# Editing a nanobody against MtnN

The target was 5'-methylthioadenosine/S-adenosylhomocysteine nucleosidase (MtnN) from Buchnera aphidicola subsp. Baizongia pistaciae.

Target sequence: MKKEIKKNYRIGIIAALQQEVQILFNKLKNYKINKISNITFYIGNIHNIHVVLAKSGVGKVFSGITCALLLQKYKVKFIINIGSAGSLNKNLKPGSIIIPTNVCYHDVNLTAFGYSIGQIKNCPKTFLSNTLMLKLTEKYLFENKIKYQKKLMISGDIFIDTCEKKSLLKKRFPKAIAVDMEAAAIAHVCYQFNIPILIIKSISDSSDINAADNFKYFINLASKNSSLVTINVLQTLFKNTKNILFDNNNRC

Starting nanobody, numbered sequentially along its chain: EVQLLESGGGEVQPGGSLRLSCAASGFTFSSYYMSWYRQAPGKQREWVSTITSGGSTNYAESVKGRFTISRDNAKNTLYLQMSSLRAEDTAVYYCATHYDLSSGEYYYMDVWGQGTLVTVKP

The predicted pose of the binder on its target:
Amino acid sequence: MKKEIKKNYRIGIIAALQQEVQILFNKLKNYKINKISNITFYIGNIHNIHVVLAKSGVGKVFSGITCALLLQKYKVKFIINIGSAGSLNKNLKPGSIIIPTNVCYHDVNLTAFGYSIGQIKNCPKTFLSNTLMLKLTEKYLFENKIKYQKKLMISGDIFIDTCEKKSLLKKRFPKAIAVDMEAAAIAHVCYQFNIPILIIKSISDSSDINAADNFKYFINLASKNSSLVTINVLQTLFKNTKNILFDNNNRC
Amino acid sequence: EVQLLESGGGEVQPGGSLRLSCAASGFTFSSYYMSWYRQAPGKQREWVSTITSGGSTNYAESVKGRFTISRDNAKNTLYLQMSSLRAEDTAVYYCATHYDLSSGEYYYMDVWGQGTLVTVKP
């Protein structure tokens, strides 16, 4: 059973930037590199789990294409999105850990057609993270006394770097604690293909006038933290049964 | 137990200078990124400056050229040298750490100091 799961089950791990994938890449064993267009795939093993690690590029389109290739070309059965995020919550410093329960777009507005702000036509209001994987990740974080937040995160093709943009997002999405440029697009693809997703982010900036400088300065710390949480989640999956990976019938 | 203790706040005239200190204990100070934040009355806490474990520095646009962050790893102390002070710099200043999960037993490093008040008189 457990050997059969490892042999037949691939996990896709996706982030936008080299800094965000580098630590996981350094952990890959027996790997090969494949490029499709400007997207790089690293195929190998972490903790005896078959992994396809992808550097997608920034934004919704790059991450959406990368996720679709992971699902259709590499046949992955579970997606983990990692990397950095901007904070919308005053209590989140750079390095803080976020494991969103759900994500949505912040740059979609179909309210003229009766949808909620951020909602795509024929989609739920928000895309959900996998419940069992959230609980597994929470157990790891709690047992190691690592503080984290598990609220809404929002995504769009805008780097949030002004008080005006940040305030507008907080007004429109009062439950959102963080913002990135990839997670909702990846979750949207996973929703369309009925594939479970887990999202692990670390704060790199406060989405204000200093955000670009903070991002440059903290991206390595945020990438390290999101990667280390991910490595420990993978180690726990290797030790645990296929029931966690395959029991995903609550995705919608 | 991790502790951060700020000092050096006080009253100063516009254009004046102050040096803030933050005494750190209970962790391997040299291994962590350290930051200063500030909170003016009625406003949210905002980032001022960061210094890495390796000594690289970064500053908010509002304080660039006027403030200098430094650290003394032998004394486990973080500093903020403030010059050309303005009324807008009036705030409670906080010392803070950042999570670094590669450091192992320092998982409690999401810690703030109690703050030190800086008042720039009009």

All structures and outcomes here were computed rather than measured, and real binding may differ.

## Variant 1: T50I, I51M

In the binder's CDR2, T50 rested against target F218, while I51 had no lasting contact. The predicted effect of these edits was to weaken binding, so they were dropped. I50 reached both Y217 and F218 on the target and M51 stayed uninvolved, but binder T57 and N58 lost hydrogen bonds to target Y217 and D213. Either edit may have displaced the loop.

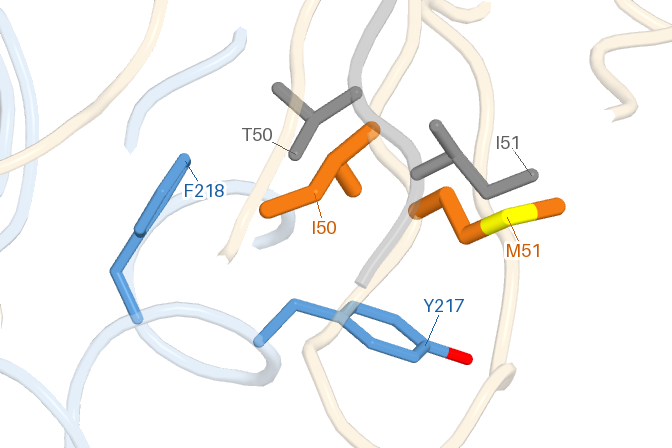
T50I and I51M near target Y217 and F218, with old side chains gray, new ones orange and target residues blue. The close-ups each come from a single predicted structure, whose polar contacts are dashed; some don't hold up in repeat predictions, and the text doesn't count them.

## Variant 2: Y108H, M109F, V111Y

In CDR3, Y108 and M109 made no stable contact, and V111 grazed target K93. Placed in the working design, the edits left predicted binding about where it was, and were not kept. The replacements engaged the target no more than their predecessors, which probably explained the tie.

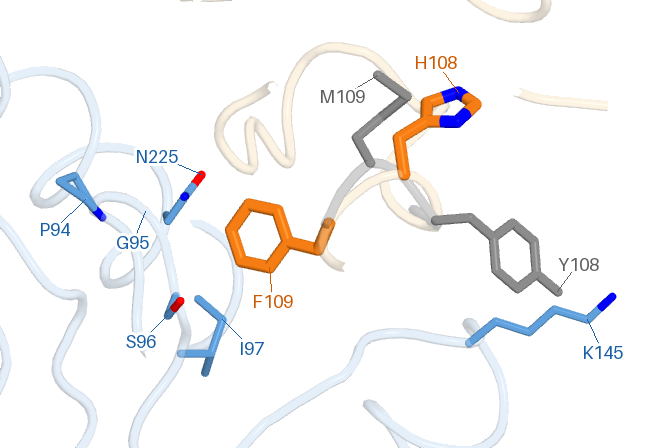
Y108H and M109F with target P94, G95, S96, I97, K145 and N225.

## Variant 3: Y108E, M109F, V111Y

The same largely unengaged residues were edited, now with glutamate at 108. This variant was predicted to gain a little affinity and became the working design. E108 lay against target K147 and the F109 backbone hydrogen-bonded to target K93, although binder D110 lost its salt bridge to K93. Only position 108 differed from variant 2, suggesting that an acid suited the nearby positive charge.

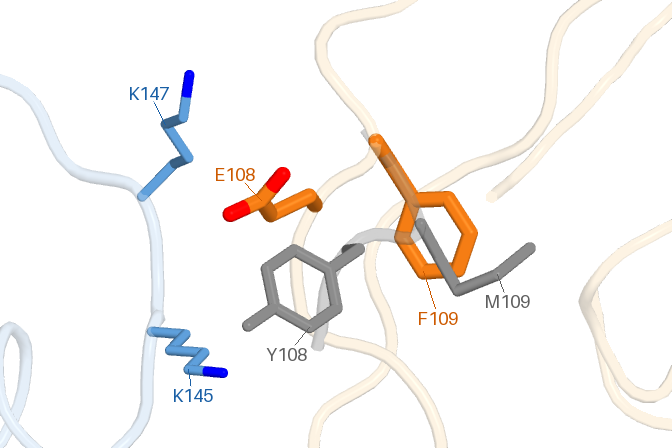
M109F and Y108E with target K145 and K147.

## Variant 4: Y99W

Y99 in CDR3 touched target G95 and I146, with its backbone bonded to target N225. With tryptophan adopted, the target was expected to be held more weakly, so tyrosine stayed. W99 traded G95 for target I97 and kept the other contacts. Farther away, binder T57 lost its bond to target Y217, and binder K64 its salt bridge to target D213. The larger ring may have shifted how the nanobody sat.

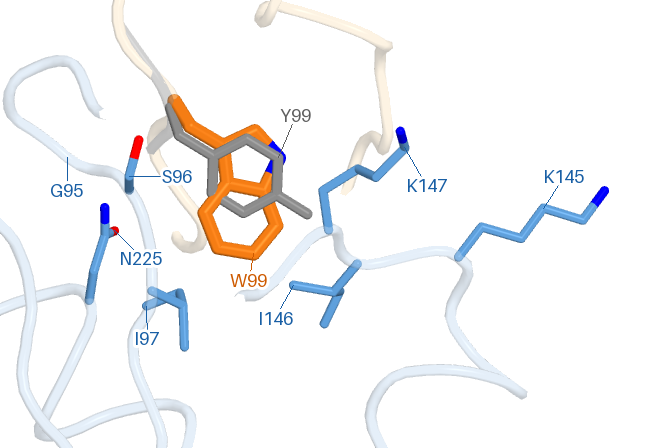
Y99W among target G95, I97, I146 and N225.

## Variant 5: T50V, E108D

Binder T50 contacted target F218, and binder E108 contacted target K147. The modelled effect was to leave binding essentially as it was, and the working design stood. V50 added target Y217 and D108 formed a salt bridge with K147, gains perhaps offset by the lost bridge between binder K64 and target D213.

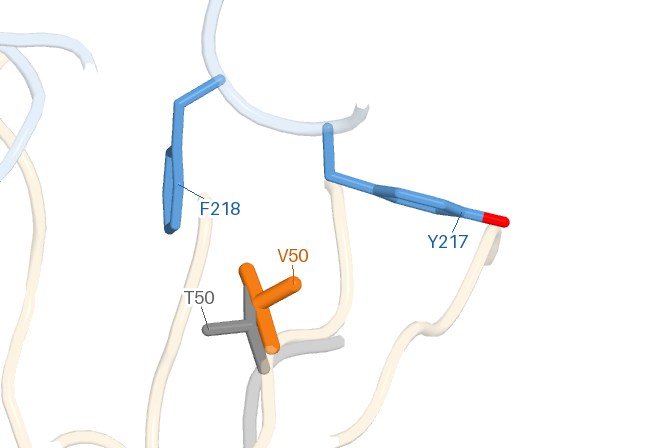
T50V beside target Y217 and F218.

## Variant 6: T50V, T52Y, E108D

The previous pair was joined by an edit at T52, a CDR2 residue without a persistent contact. In the working design, the set shifted predicted binding sharply for the worse and was discarded. The binder could not be placed reliably, so no new contacts could be read. Comparison with variant 5 implicated T52Y, whose ring may have been too large for the site.

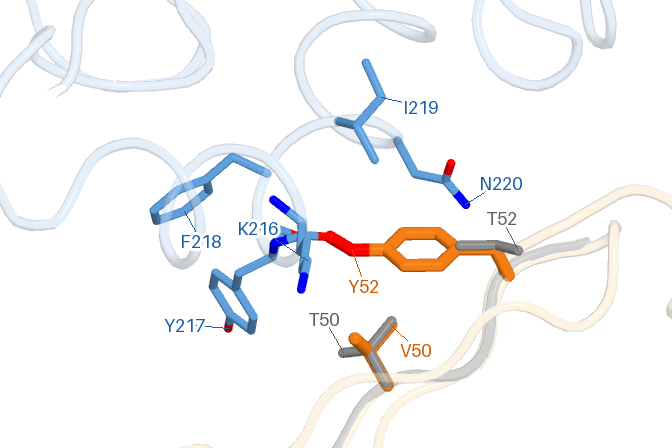
T52Y and T50V near target K216 through N220, with the old binder overlaid on the new pose.

## Variant 7: T52S, Y106V

Neither T52 in CDR2 nor Y106 in CDR3 touched the target consistently. The variant was predicted to gain affinity, and both edits were carried forward. The S52 backbone bonded to target Y217, which binder Y33 and T50 now also touched, while binder T57 and N58 lost hydrogen bonds. V106 settled against target N144, K145 and I146. Smaller side chains may have allowed a closer fit, but neither edit was tested alone.

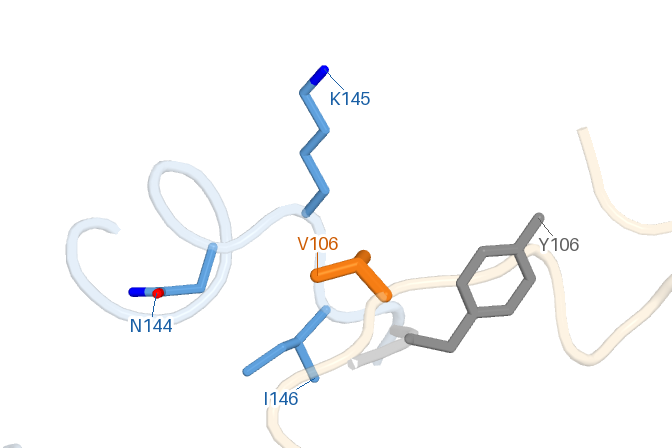
Y106V with target N144, K145 and I146.

## Variant 8: Y33L, S56F, L101N, F109E

Y33 in CDR1 lay against target Y217, F218 and L221, and L101 in CDR3 against target I146, N225 and L228. The backbones of binder S56 and F109 bonded to target Y217 and K93, respectively. With these edits, the target was expected to be held far more weakly, and none was retained. No dependable pose emerged. Disrupted hydrophobic packing at 33 and 101 was a plausible cause, though no single edit could be blamed.

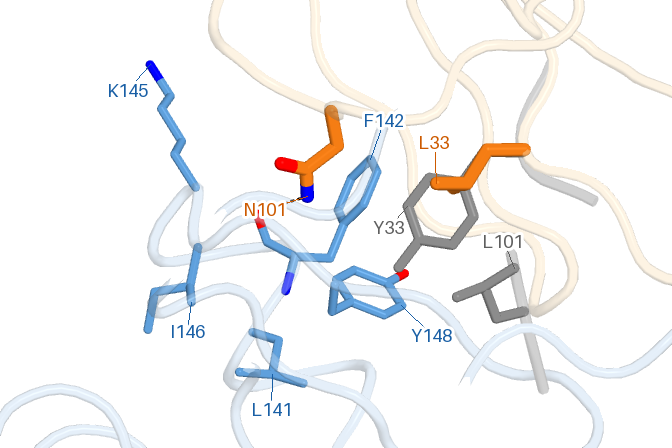
L101N and Y33L with target L141, F142, K145, I146 and Y148, the old binder overlaid on the new pose.

## Variant 9: S56V, T57H, V106Q, F109Y

In CDR2, S56 bonded to target Y217 and T57 brushed it. In CDR3, V106 covered target N144 through I146, and F109 bonded to target K93. Together the edits weakened computed binding and were set aside. V56 and H57 behaved as before, Q106 exchanged packing for a backbone bond with I146, and Y109 lost contact. Binder E61, K64 and T97 also lost polar links, so the cost may have been spread across the interface.

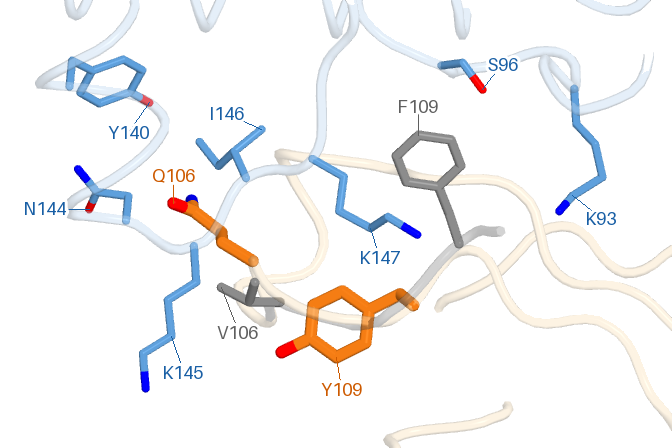
V106Q and F109Y with target K93, S96 and N144 through K147.

## Variant 10: T50V, T97A, E108D, F109Y

Binder T50 touched target Y217 and F218. In CDR3, the T97 and F109 backbones bonded to target K93, and E108 by now formed a salt bridge with target K147. Added to the working design, the edits nudged predicted binding favorably and were kept. Those contacts survived, and D108 also packed against K147. Y109 leaned on target S96 and K147 and hydrogen-bonded to the K147 backbone. This fuller engagement may have helped, but it evidently depended on context, since Y109 made no such contacts in variant 9.

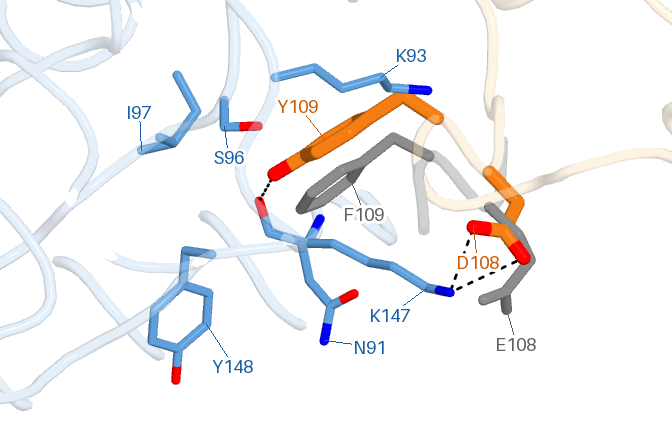
F109Y and E108D with target K93, S96, K147 and Y148.

## Variant 11: S56T, A97S

Binder S56 and A97 bonded through their backbones to target Y217 and K93, respectively. The variant was predicted to keep roughly the working design's affinity and was not adopted. Both bonds persisted, probably because they did not rely on the side chains. Target D213 gained a hydrogen bond from binder N58 but lost its bridge to binder K64.

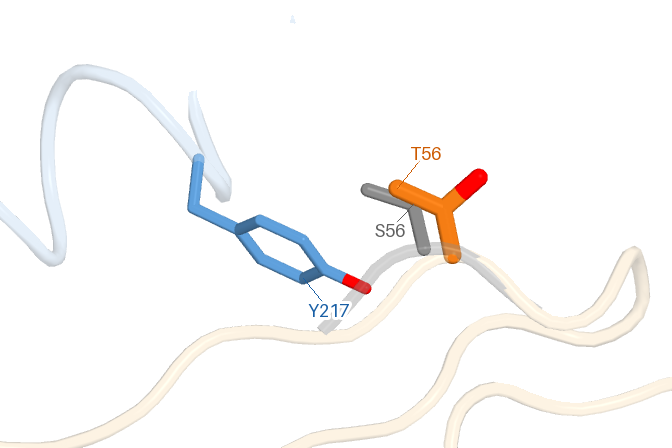
S56T beside target Y217.

## Variant 12: S56N, A96T

Binder S56 bonded to target Y217, and A96, at the base of CDR3, touched target K93. Had these edits been adopted, the target was expected to be held about equally tightly, and the working design stood. N56 kept the backbone bond. T96 added a hydrogen bond to K93 while binder W112 lost contact with that lysine, possibly an even trade.

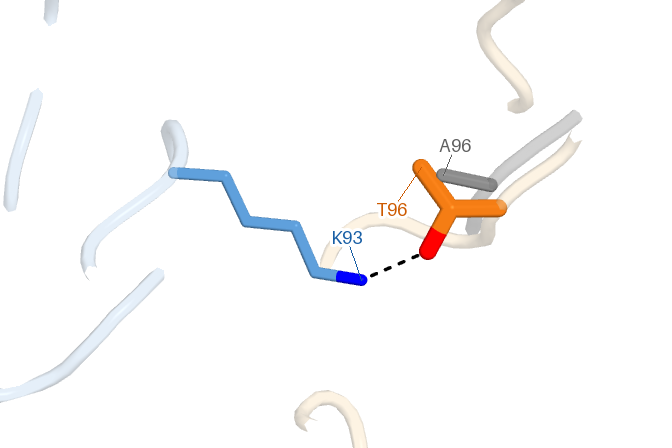
A96T beside target K93.

## Variant 13: A96T, A97S, E105D

In CDR3, A96 and A97 both contacted target K93, while E105 had no regular partner. The edits did little to modelled binding and were left out. T96 again bonded to K93, S97 kept the backbone bond, and D105 remained free. Binder D108 lost target K147 and binder V106 lost target K145, which may have cancelled any benefit.

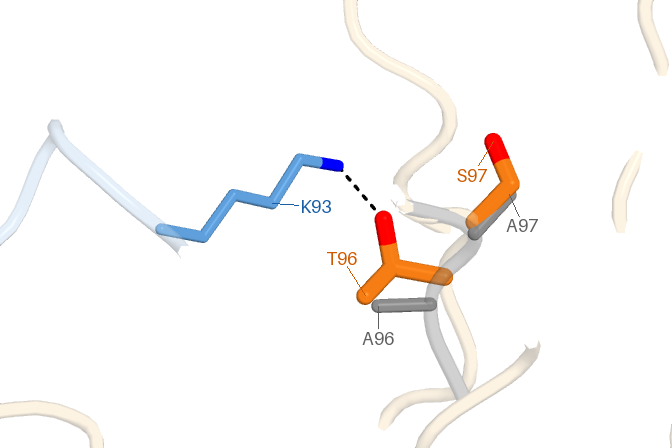
A96T and A97S beside target K93.

## Variant 14: A96T, S103T

Binder A96 rested against target K93, and S103 in CDR3 made no sustained contact. In the working design, this pair shifted predicted binding slightly for the better and was carried forward. T96 hydrogen-bonded to K93, binder W112 lost that contact, and T103 stayed unengaged. A hydroxyl suits lysine's amino group, but the same bond appeared in variants 12 and 13, so the contacts did not fully explain the gain.

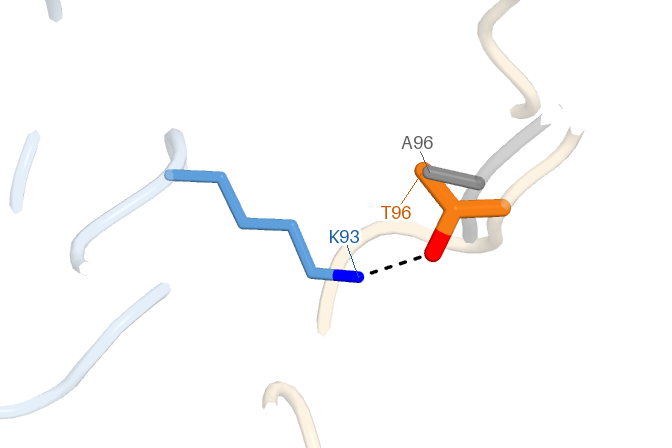
A96T with target K93.

## Variant 15: S56T, A97S

These edits were revisited in the updated working design, where S56 and A97 still made backbone bonds to target Y217 and K93. The variant was predicted to retain about the same affinity and was not kept. Both bonds held, and T56 added packing against Y217, apparently too little to matter.

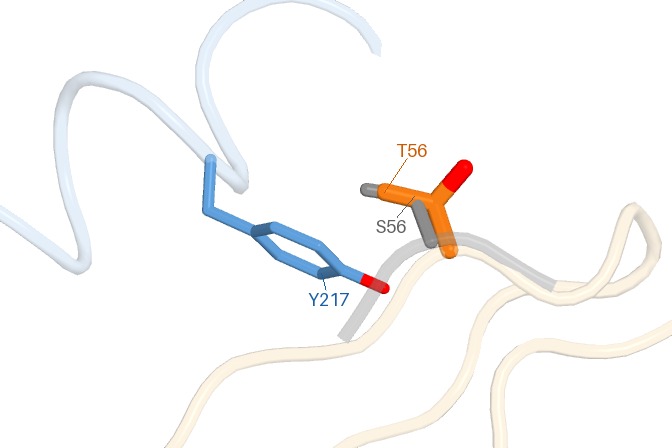
S56T with target Y217.

## The resulting design and the target's preferences

Variant 14 was the best overall, with predicted binding far better than at the start. It carried T50V, T52S, A96T, T97A, S103T, Y106V, Y108D, M109Y and V111Y.

Final sequence: EVQLLESGGGEVQPGGSLRLSCAASGFTFSSYYMSWYRQAPGKQREWVSVISSGGSTNYAESVKGRFTISRDNAKNTLYLQMSSLRAEDTAVYYCTAHYDLSTGEVYDYDYWGQGTLVTVKP

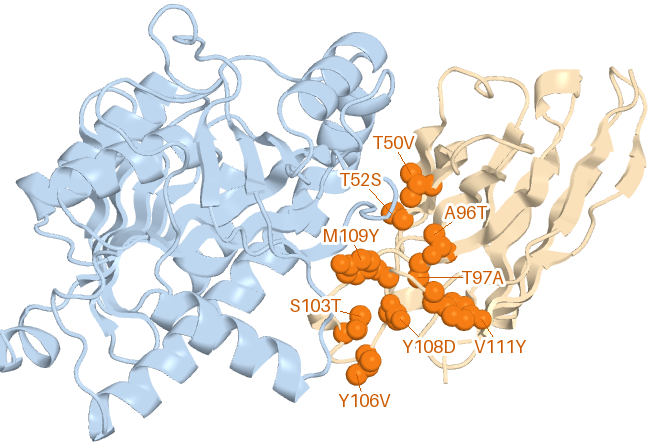
The final complex, with the target pale blue, the binder pale orange and side chains that differ from the start as orange spheres.

The predictions favored aromatic and nonpolar side chains over two target patches. Binder Y33 and V50 covered target Y217 and F218, with binder H98 also on F218. Binder Y99 and L101 shared target I146, and their backbones bonded to target N225. Compact residues, serine at 52 and valine at 106, were favored as a pair.

Around the target's lysines, the predictions favored acids and hydrogen-bonding groups: binder D108 and Y109 at target K147, and binder T96 with the 97 and 109 backbones at target K93. The salt bridges from binder D100 to target K224 and binder K64 to target D213 were present, but were never edited directly.

The predictions argued against extra bulk, most clearly tyrosine at 52 and tryptophan at 99. Less specifically, they disfavored the combinations that put isoleucine at 50, removed the ring at 33, or placed polar amides at 101 or 106.